The starting design was a 71-residue helical minibinder, modelled with its second and third helices lying across strands, a helix and the N-terminal loop of its target, an ASCH domain-containing protein from a Chitinophagaceae bacterium. Every structure and binding outcome here came from computation rather than experiment.

Target sequence: MDGINIFMPGQRWQYDTRDGEEQSTLTVLTIDELEDDAIIHIRVDGLIIPGTRSLEHLPFSADALMASVTEFDKHLDQIPAFTEGYTAWKQAFDSGKGGYWKQPVKTVIAFIAARLQTQQSQSGV

Starting design: SSREEEIRRRMIEAAERFLREAKDSGLTEEEMILKGKAMLLRHGRELGVPPRASSPYLRLVQEQVRRIFAQ

Here is the predicted structure of the unmutated complex.
Amino acid sequence: MDGINIFMPGQRWQYDTRDGEEQSTLTVLTIDELEDDAIIHIRVDGLIIPGTRSLEHLPFSADALMASVTEFDKHLDQIPAFTEGYTAWKQAFDSGKGGYWKQPVKTVIAFIAARLQTQQSQSGV
Amino acid sequence: SSREEEIRRRMIEAAERFLREAKDSGLTEEEMILKGKAMLLRHGRELGVPPRASSPYLRLVQEQVRRIFAQ
């Protein structure tokens, strides 16, 4: 455990991005410690997704996030607001519903982007 | 095995190269530790090493950076 979880709130990281999103970054928001794991809550900016350029709250396992990051960027002076998304997630998680992603960040973003694309297409029909 | 020892040798060499280049970089201690760990995780991925198996190398870089800054 010690020395493997490198994440702290306020850190901005580069990561293995989808093609065309090479300037995208992720920012660590907060961390929930579990007995055998850690849930790293992030936001992702610089995305090219219909209707949005960012995903404001995503929960990841520490292993998945470490498999994704490529370079430490900087500590931000202020952590972006995340309370609404985090609180909704926390309520679901504490009641035994919901979870956190164990896949690479770009894989999860691709899944979410496809789902948002489908929602826009259905709305336009 | 011989492959495991080759991977270990390459990871240690990468750590040593990072430290040589980072010594006069102007980075803070924390920046140097995090950049070193990120480089090792990236190098490990190229070699098929999962993040948890990189842990000894991450500790090595952290220890060596702390020694640099303790001087």

Along the binder's helix 2, E30, L34, K35, A38 and R42 faced the target's strands, K37 met its N-terminal loop, and L41 and R45 reached its helix. From helix 3, P51 and R52 contacted that same target helix. Each variant was made from the current lead, initially this design, and all mutations were in the binder.

R59L replaced a helix 3 arginine that only grazed the target's D2. Predicted binding was essentially unaffected, and the mutation was not kept. The leucine brushed the target's G3 instead, suggesting that neither side chain contributed much in this setting.

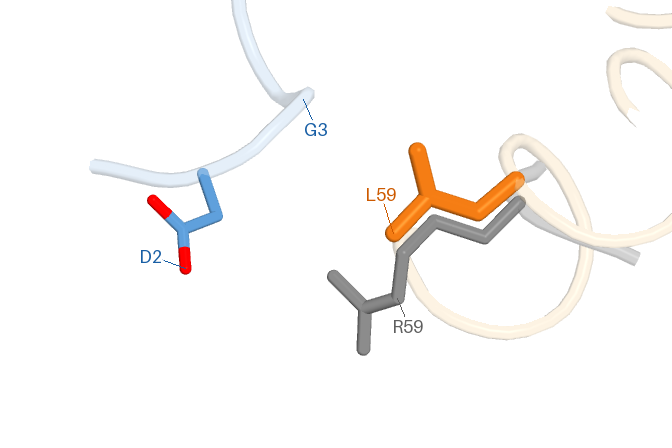
R59L near target D2 and G3, with the old side chain in gray, the new one in orange and target residues in blue. The close-ups each come from a single predicted structure, whose polar contacts are dashed; a bond that most other predictions lack is treated as absent in the text.

E30K/L34I changed two helix 2 residues: E30 had hydrogen-bonded to the target's H75, and L34 had rested against its W13 and F72. The variant was predicted to leave the binder far less able to bind, and it had no reliable placement on the target. The charge reversal, the reshaped hydrophobic side chain or both could have been responsible.

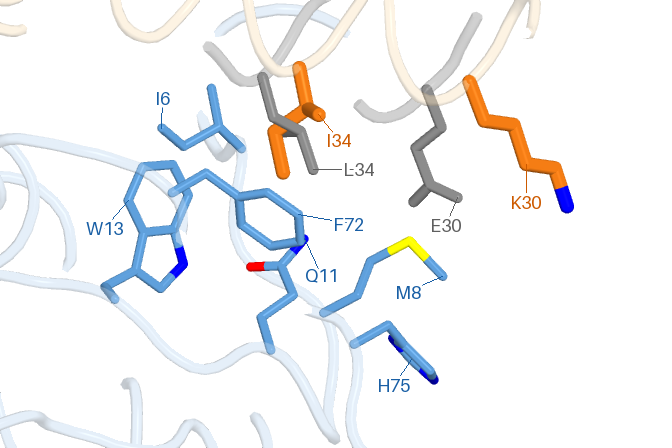
E30K and L34I, with target residues including W13, F72 and H75.

L41R/R59Q put a charge where leucine had met the target's M66, and removed one near its D2. This pair hurt predicted binding badly, leaving no trustworthy pose. Since position 59 had tolerated leucine, arginine in a hydrophobic contact was the likelier culprit, though it was not tested alone.

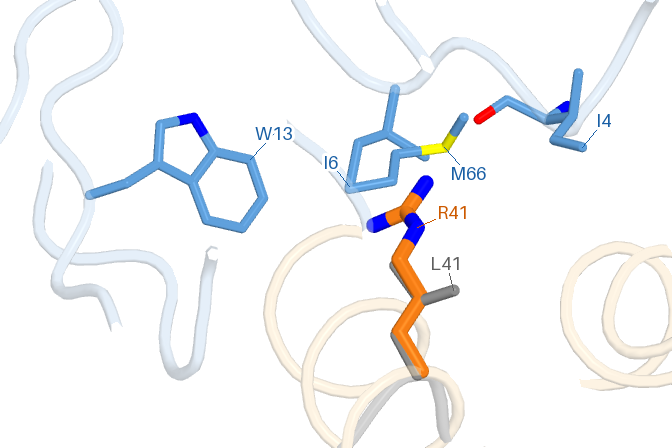
L41R laid onto the earlier design's pose, beside target I4, I6, W13 and M66.

P51T exchanged the helix 3 proline that sat against the target's M66 and A67. Per the predictions, it compromised binding. Threonine kept only the M66 contact, and although the binder's K35 gained packing against target F72, its E30 let go of target H75. The rigid proline ring may have helped seat the whole binder.

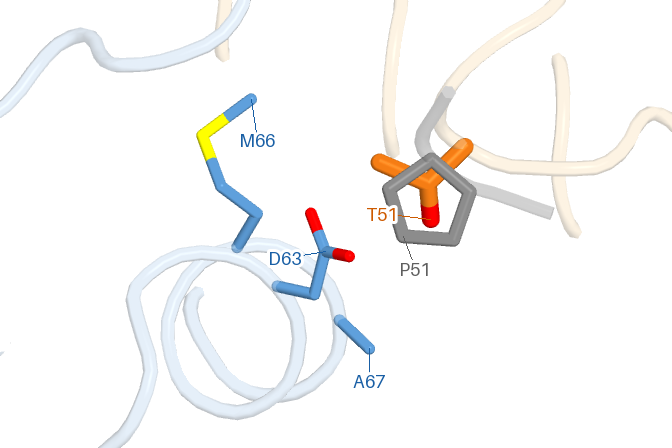
P51T beside target D63, M66 and A67.

E31W placed a large aromatic on helix 2, where glutamate had just skimmed the target's F72. In the model, it appeared to leave the binder much worse at binding. No dependable pose emerged, and the faint original contact did not explain so large a loss.

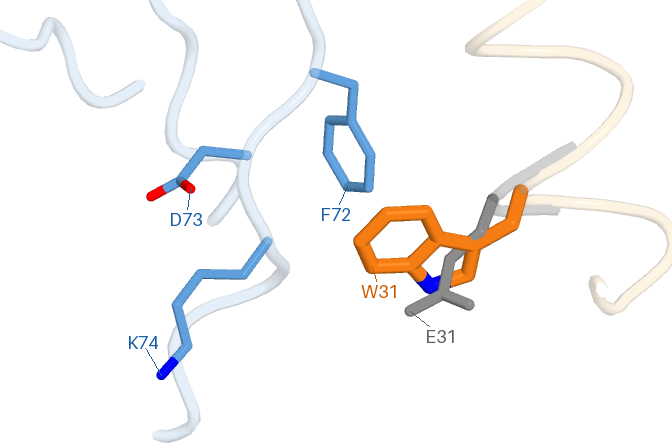
E31W near target F72, D73 and K74.

A38K lengthened a small helix 2 residue tucked against the target's E71. Here, predicted binding suffered severely, and the binder could not be placed with confidence. Lysine beside glutamate might suggest a salt bridge, but there was probably too little room for the longer side chain.

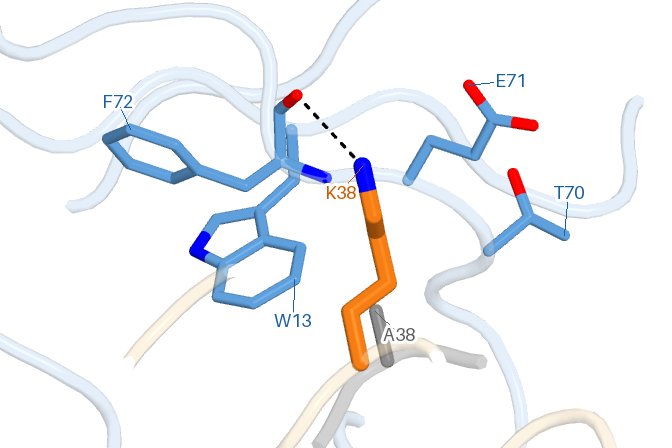
A38K among target W13, T70, E71 and F72.

R59L/Q62R altered two helix 3 residues, R59 at the fringe of the target's D2 and Q62 with no lasting target contact. The variant was expected to be far less able to bind, and its pose was uncertain. R59L alone had been neutral, which pointed to Q62R or the combination, but the contacts offered no reason.

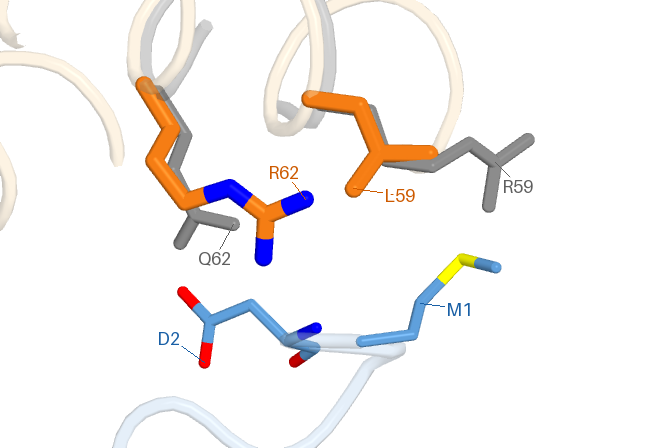
R59L and Q62R, with target M1 and D2.

L34I, now on its own, moved the branch point of the side chain lying against the target's W13 and F72. It did heavy damage to predicted binding. Isoleucine still touched both rings, but the neighboring binder residue K35 lost its salt bridge to target E71 and its hydrogen bond to the F72 backbone. Branching closer to the backbone may have disturbed how helix 2 met the strands.

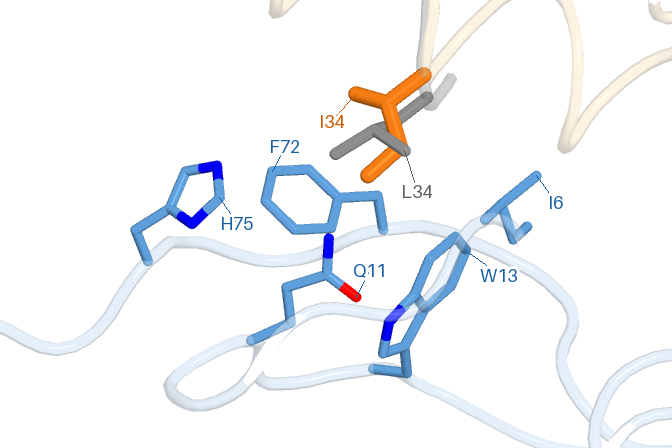
L34I beside target I6, Q11, W13, F72 and H75.

R45S shortened the helix 2 arginine that hydrogen-bonded to the backbone of the target's M66, A67 and V69. By the calculations, it sharply compromised binding. Serine made only glancing contact with target E71, the binder shifted, and hydrogen bonds to target H75 and F72 disappeared. Arginine suits the exposed carbonyls at the end of a helix, and it likely served as an anchor here.

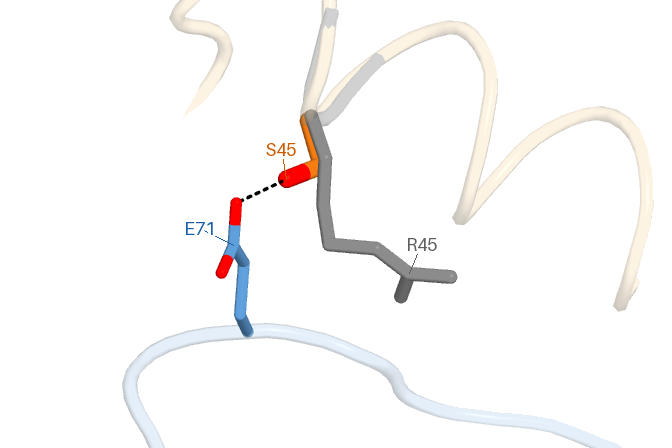
R45S near target E71, with the old binder laid onto the new pose.

L34W put the largest aromatic side chain in place of the leucine against the target's W13 and F72. As modelled, it left the binder far worse at binding, without a convincing pose. Aromatic rings can stack well together, but this site probably could not accommodate tryptophan's shape.

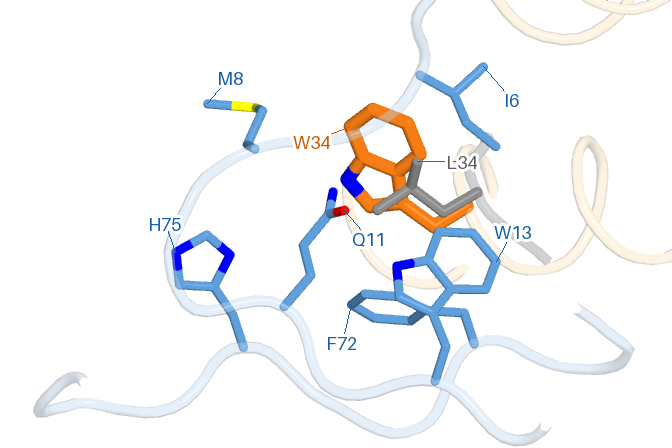
L34W, with target residues including M8, W13 and F72.

E31R/R45S reversed a charge at the edge of the target's F72 and removed the arginine bonded to its backbone at M66, A67 and V69. With this pair, predicted binding fell steeply, and no reliable pose was found. R45S had been very costly alone, so the effect of E31R could not be read.

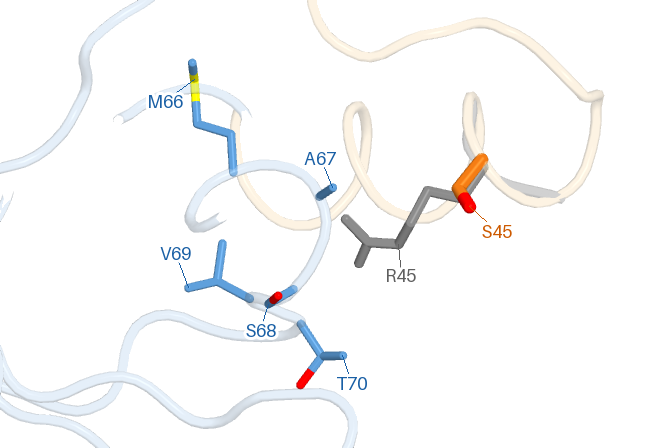
R45S laid onto the earlier design's pose, beside target M66 through T70.

L34F offered the target's W13 and F72 a phenyl ring in place of leucine. This variant was predicted to be much less able to bind, and its placement was unresolved. With isoleucine and tryptophan also faring poorly, the site seemed to need leucine's particular shape as well as its hydrophobicity.

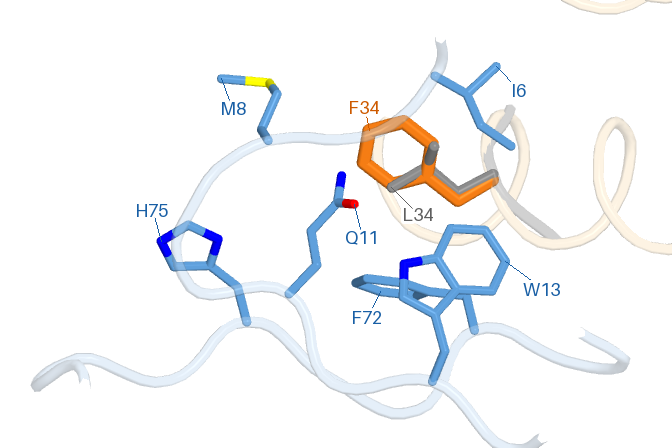
L34F, with target residues including Q11, W13 and F72.

R42H replaced the helix 2 arginine that hydrogen-bonded to the target's T70 backbone and formed a salt bridge with its E71. The swap hurt predicted binding. Histidine held no steady contact with the target, presumably because it is shorter and mostly uncharged at neutral pH.

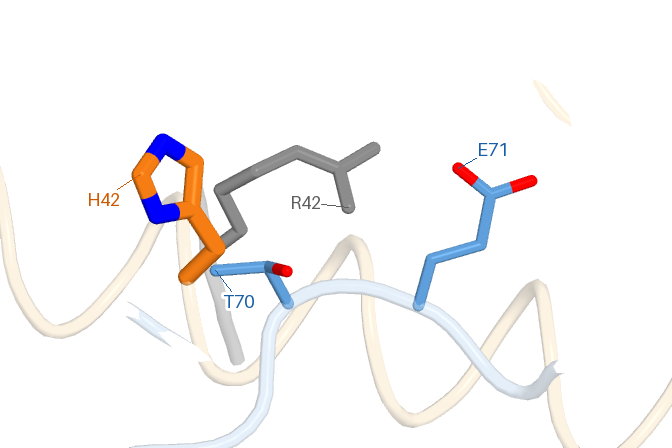
R42H beside target T70 and E71.

P51Y introduced a bulky ring where proline had nestled against the target's M66 and A67. According to the model, it weakened binding greatly. Tyrosine touched M66 and hydrogen-bonded to target D63, but the binder's R52 lost its packing against target I4 and D63. Like threonine, tyrosine gave up A67, again suggesting that proline's compact fit mattered.

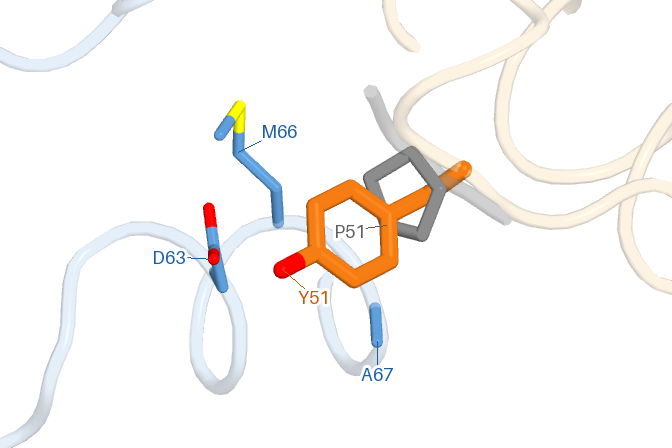
P51Y beside target D63, M66 and A67.

K37Y changed the helix 2 lysine that lay against I6 in the target's N-terminal loop. In the model, it appeared to leave the binder far better at binding, and this variant became the current lead. Tyrosine kept the I6 contact, while the binder's R59 gained a hydrogen bond to the backbone of target D2 and its R52 lost contact with target I4. A broad, uncharged ring was probably a better partner for isoleucine than a flexible, charged lysine.

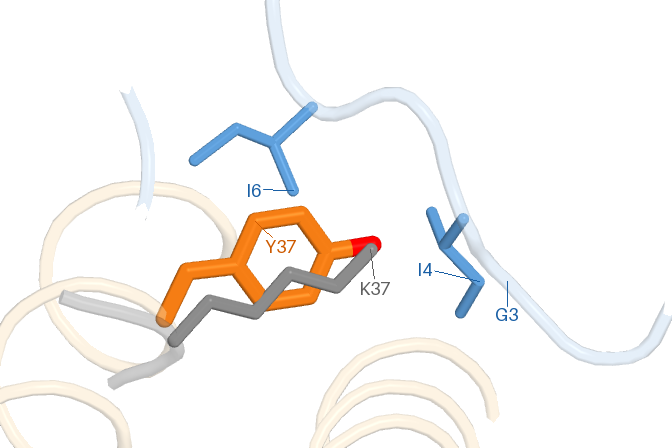
K37Y beside target G3, I4 and I6.

E30Y/S54M, made on top of K37Y, replaced the glutamate bonded to the target's H75 and a helix 3 serine with no persistent target contact. Predicted binding improved, and both mutations were carried into the current lead. Y30 still lay against H75 and hydrogen-bonded to both it and target Q11, while M54 made no steady contact.

Elsewhere, the binder's P51 picked up target D63 and its S55 bonded to the backbone of target I4, while R52 and R59 lost their links to target D63 and D2. Tyrosine's reach across two strand residues was a plausible source of the gain, but neither mutation was tested alone.

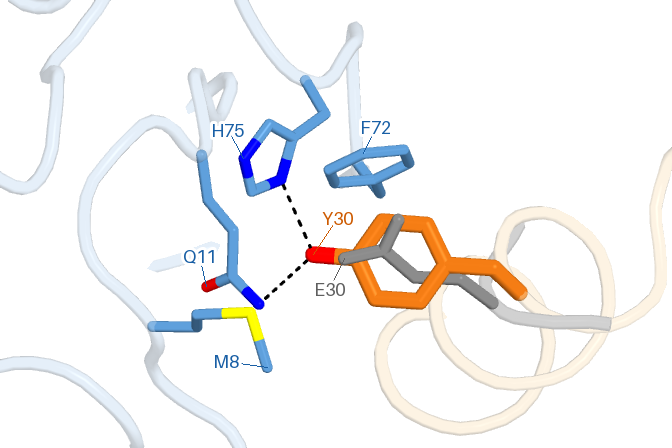
E30Y among target M8, Q11, F72 and H75.

R45Y/S55F put aromatics in place of two residues bonded to the target's backbone, R45 at M66, A67 and V69, and S55 at I4. The variant was expected to be less able to bind than the current lead, and was set aside. F55 settled against target M1, G3, I4 and M66, and the binder's R52 gained salt bridges to target D37 and D63. However, Y45 found no stable partner, and the binder's R42 lost its bonds to target T70 and E71. The new contacts apparently could not make up for the lost anchoring of helix 2.

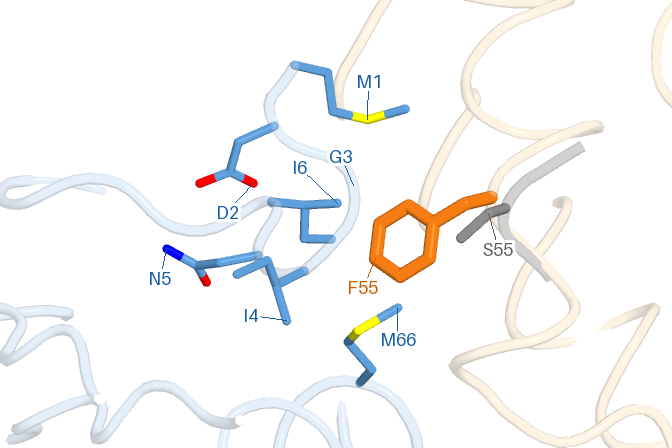
S55F, with target residues including M1, G3, I4 and M66.

Y37I traded the tyrosine against the target's I6 for a smaller, branched hydrophobic residue. It hurt predicted binding, so tyrosine stayed. Isoleucine still touched I6, and the binder's R52 regained its salt bridge to target D63, but its S55 and L58 both lost hold of target I4. Hydrophobicity alone seemed insufficient, and the larger ring may have helped position the target's loop against helix 3.

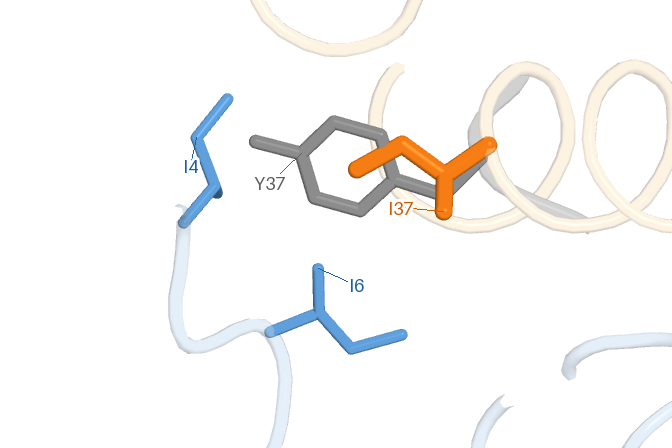
Y37I beside target I4 and I6.

The best design overall was E30Y/K37Y/S54M, with a confidently modelled interface and far better predicted binding than the starting design.

Final design: SSREEEIRRRMIEAAERFLREAKDSGLTEYEMILKGYAMLLRHGRELGVPPRAMSPYLRLVQEQVRRIFAQ

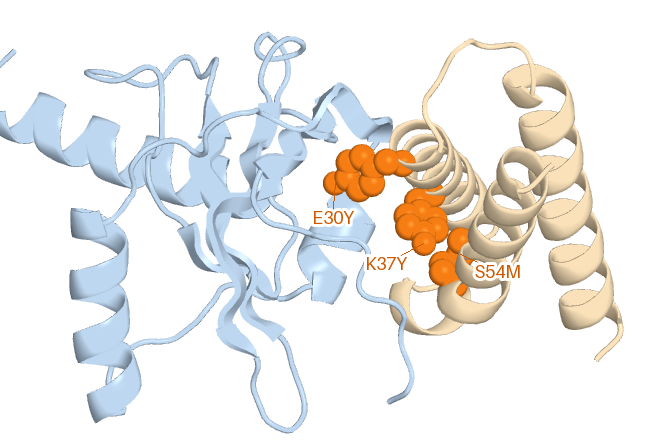
The whole final complex, with the target in pale blue, the binder in pale orange and side chains that differ from the start as orange spheres.

For this target, the predictions favored a binder whose helix 2 carried most of the interface. They preferred leucine at 34 against the target's W13 and F72, a small alanine at 38, and arginines at 42 and 45 long enough to reach the target's backbone between M66 and T70. Tyrosine at 37, facing target I6, gave the clearest gain. Tyrosine at 30, spanning target Q11 and H75, was favored in company with M54, and the case for leucine at 41 against target M66 likewise rested on a paired change. On helix 3, proline was preferred at 51, while S55 and L58 met the target's loop at I4.

The predictions argued against reshaping the binder's L34 or P51, crowding position 38, placing tryptophan at 31, or giving up R42 or R45. Several variants gained contacts and still lost predicted binding, so any new contact is best weighed against what it displaces elsewhere on the interface.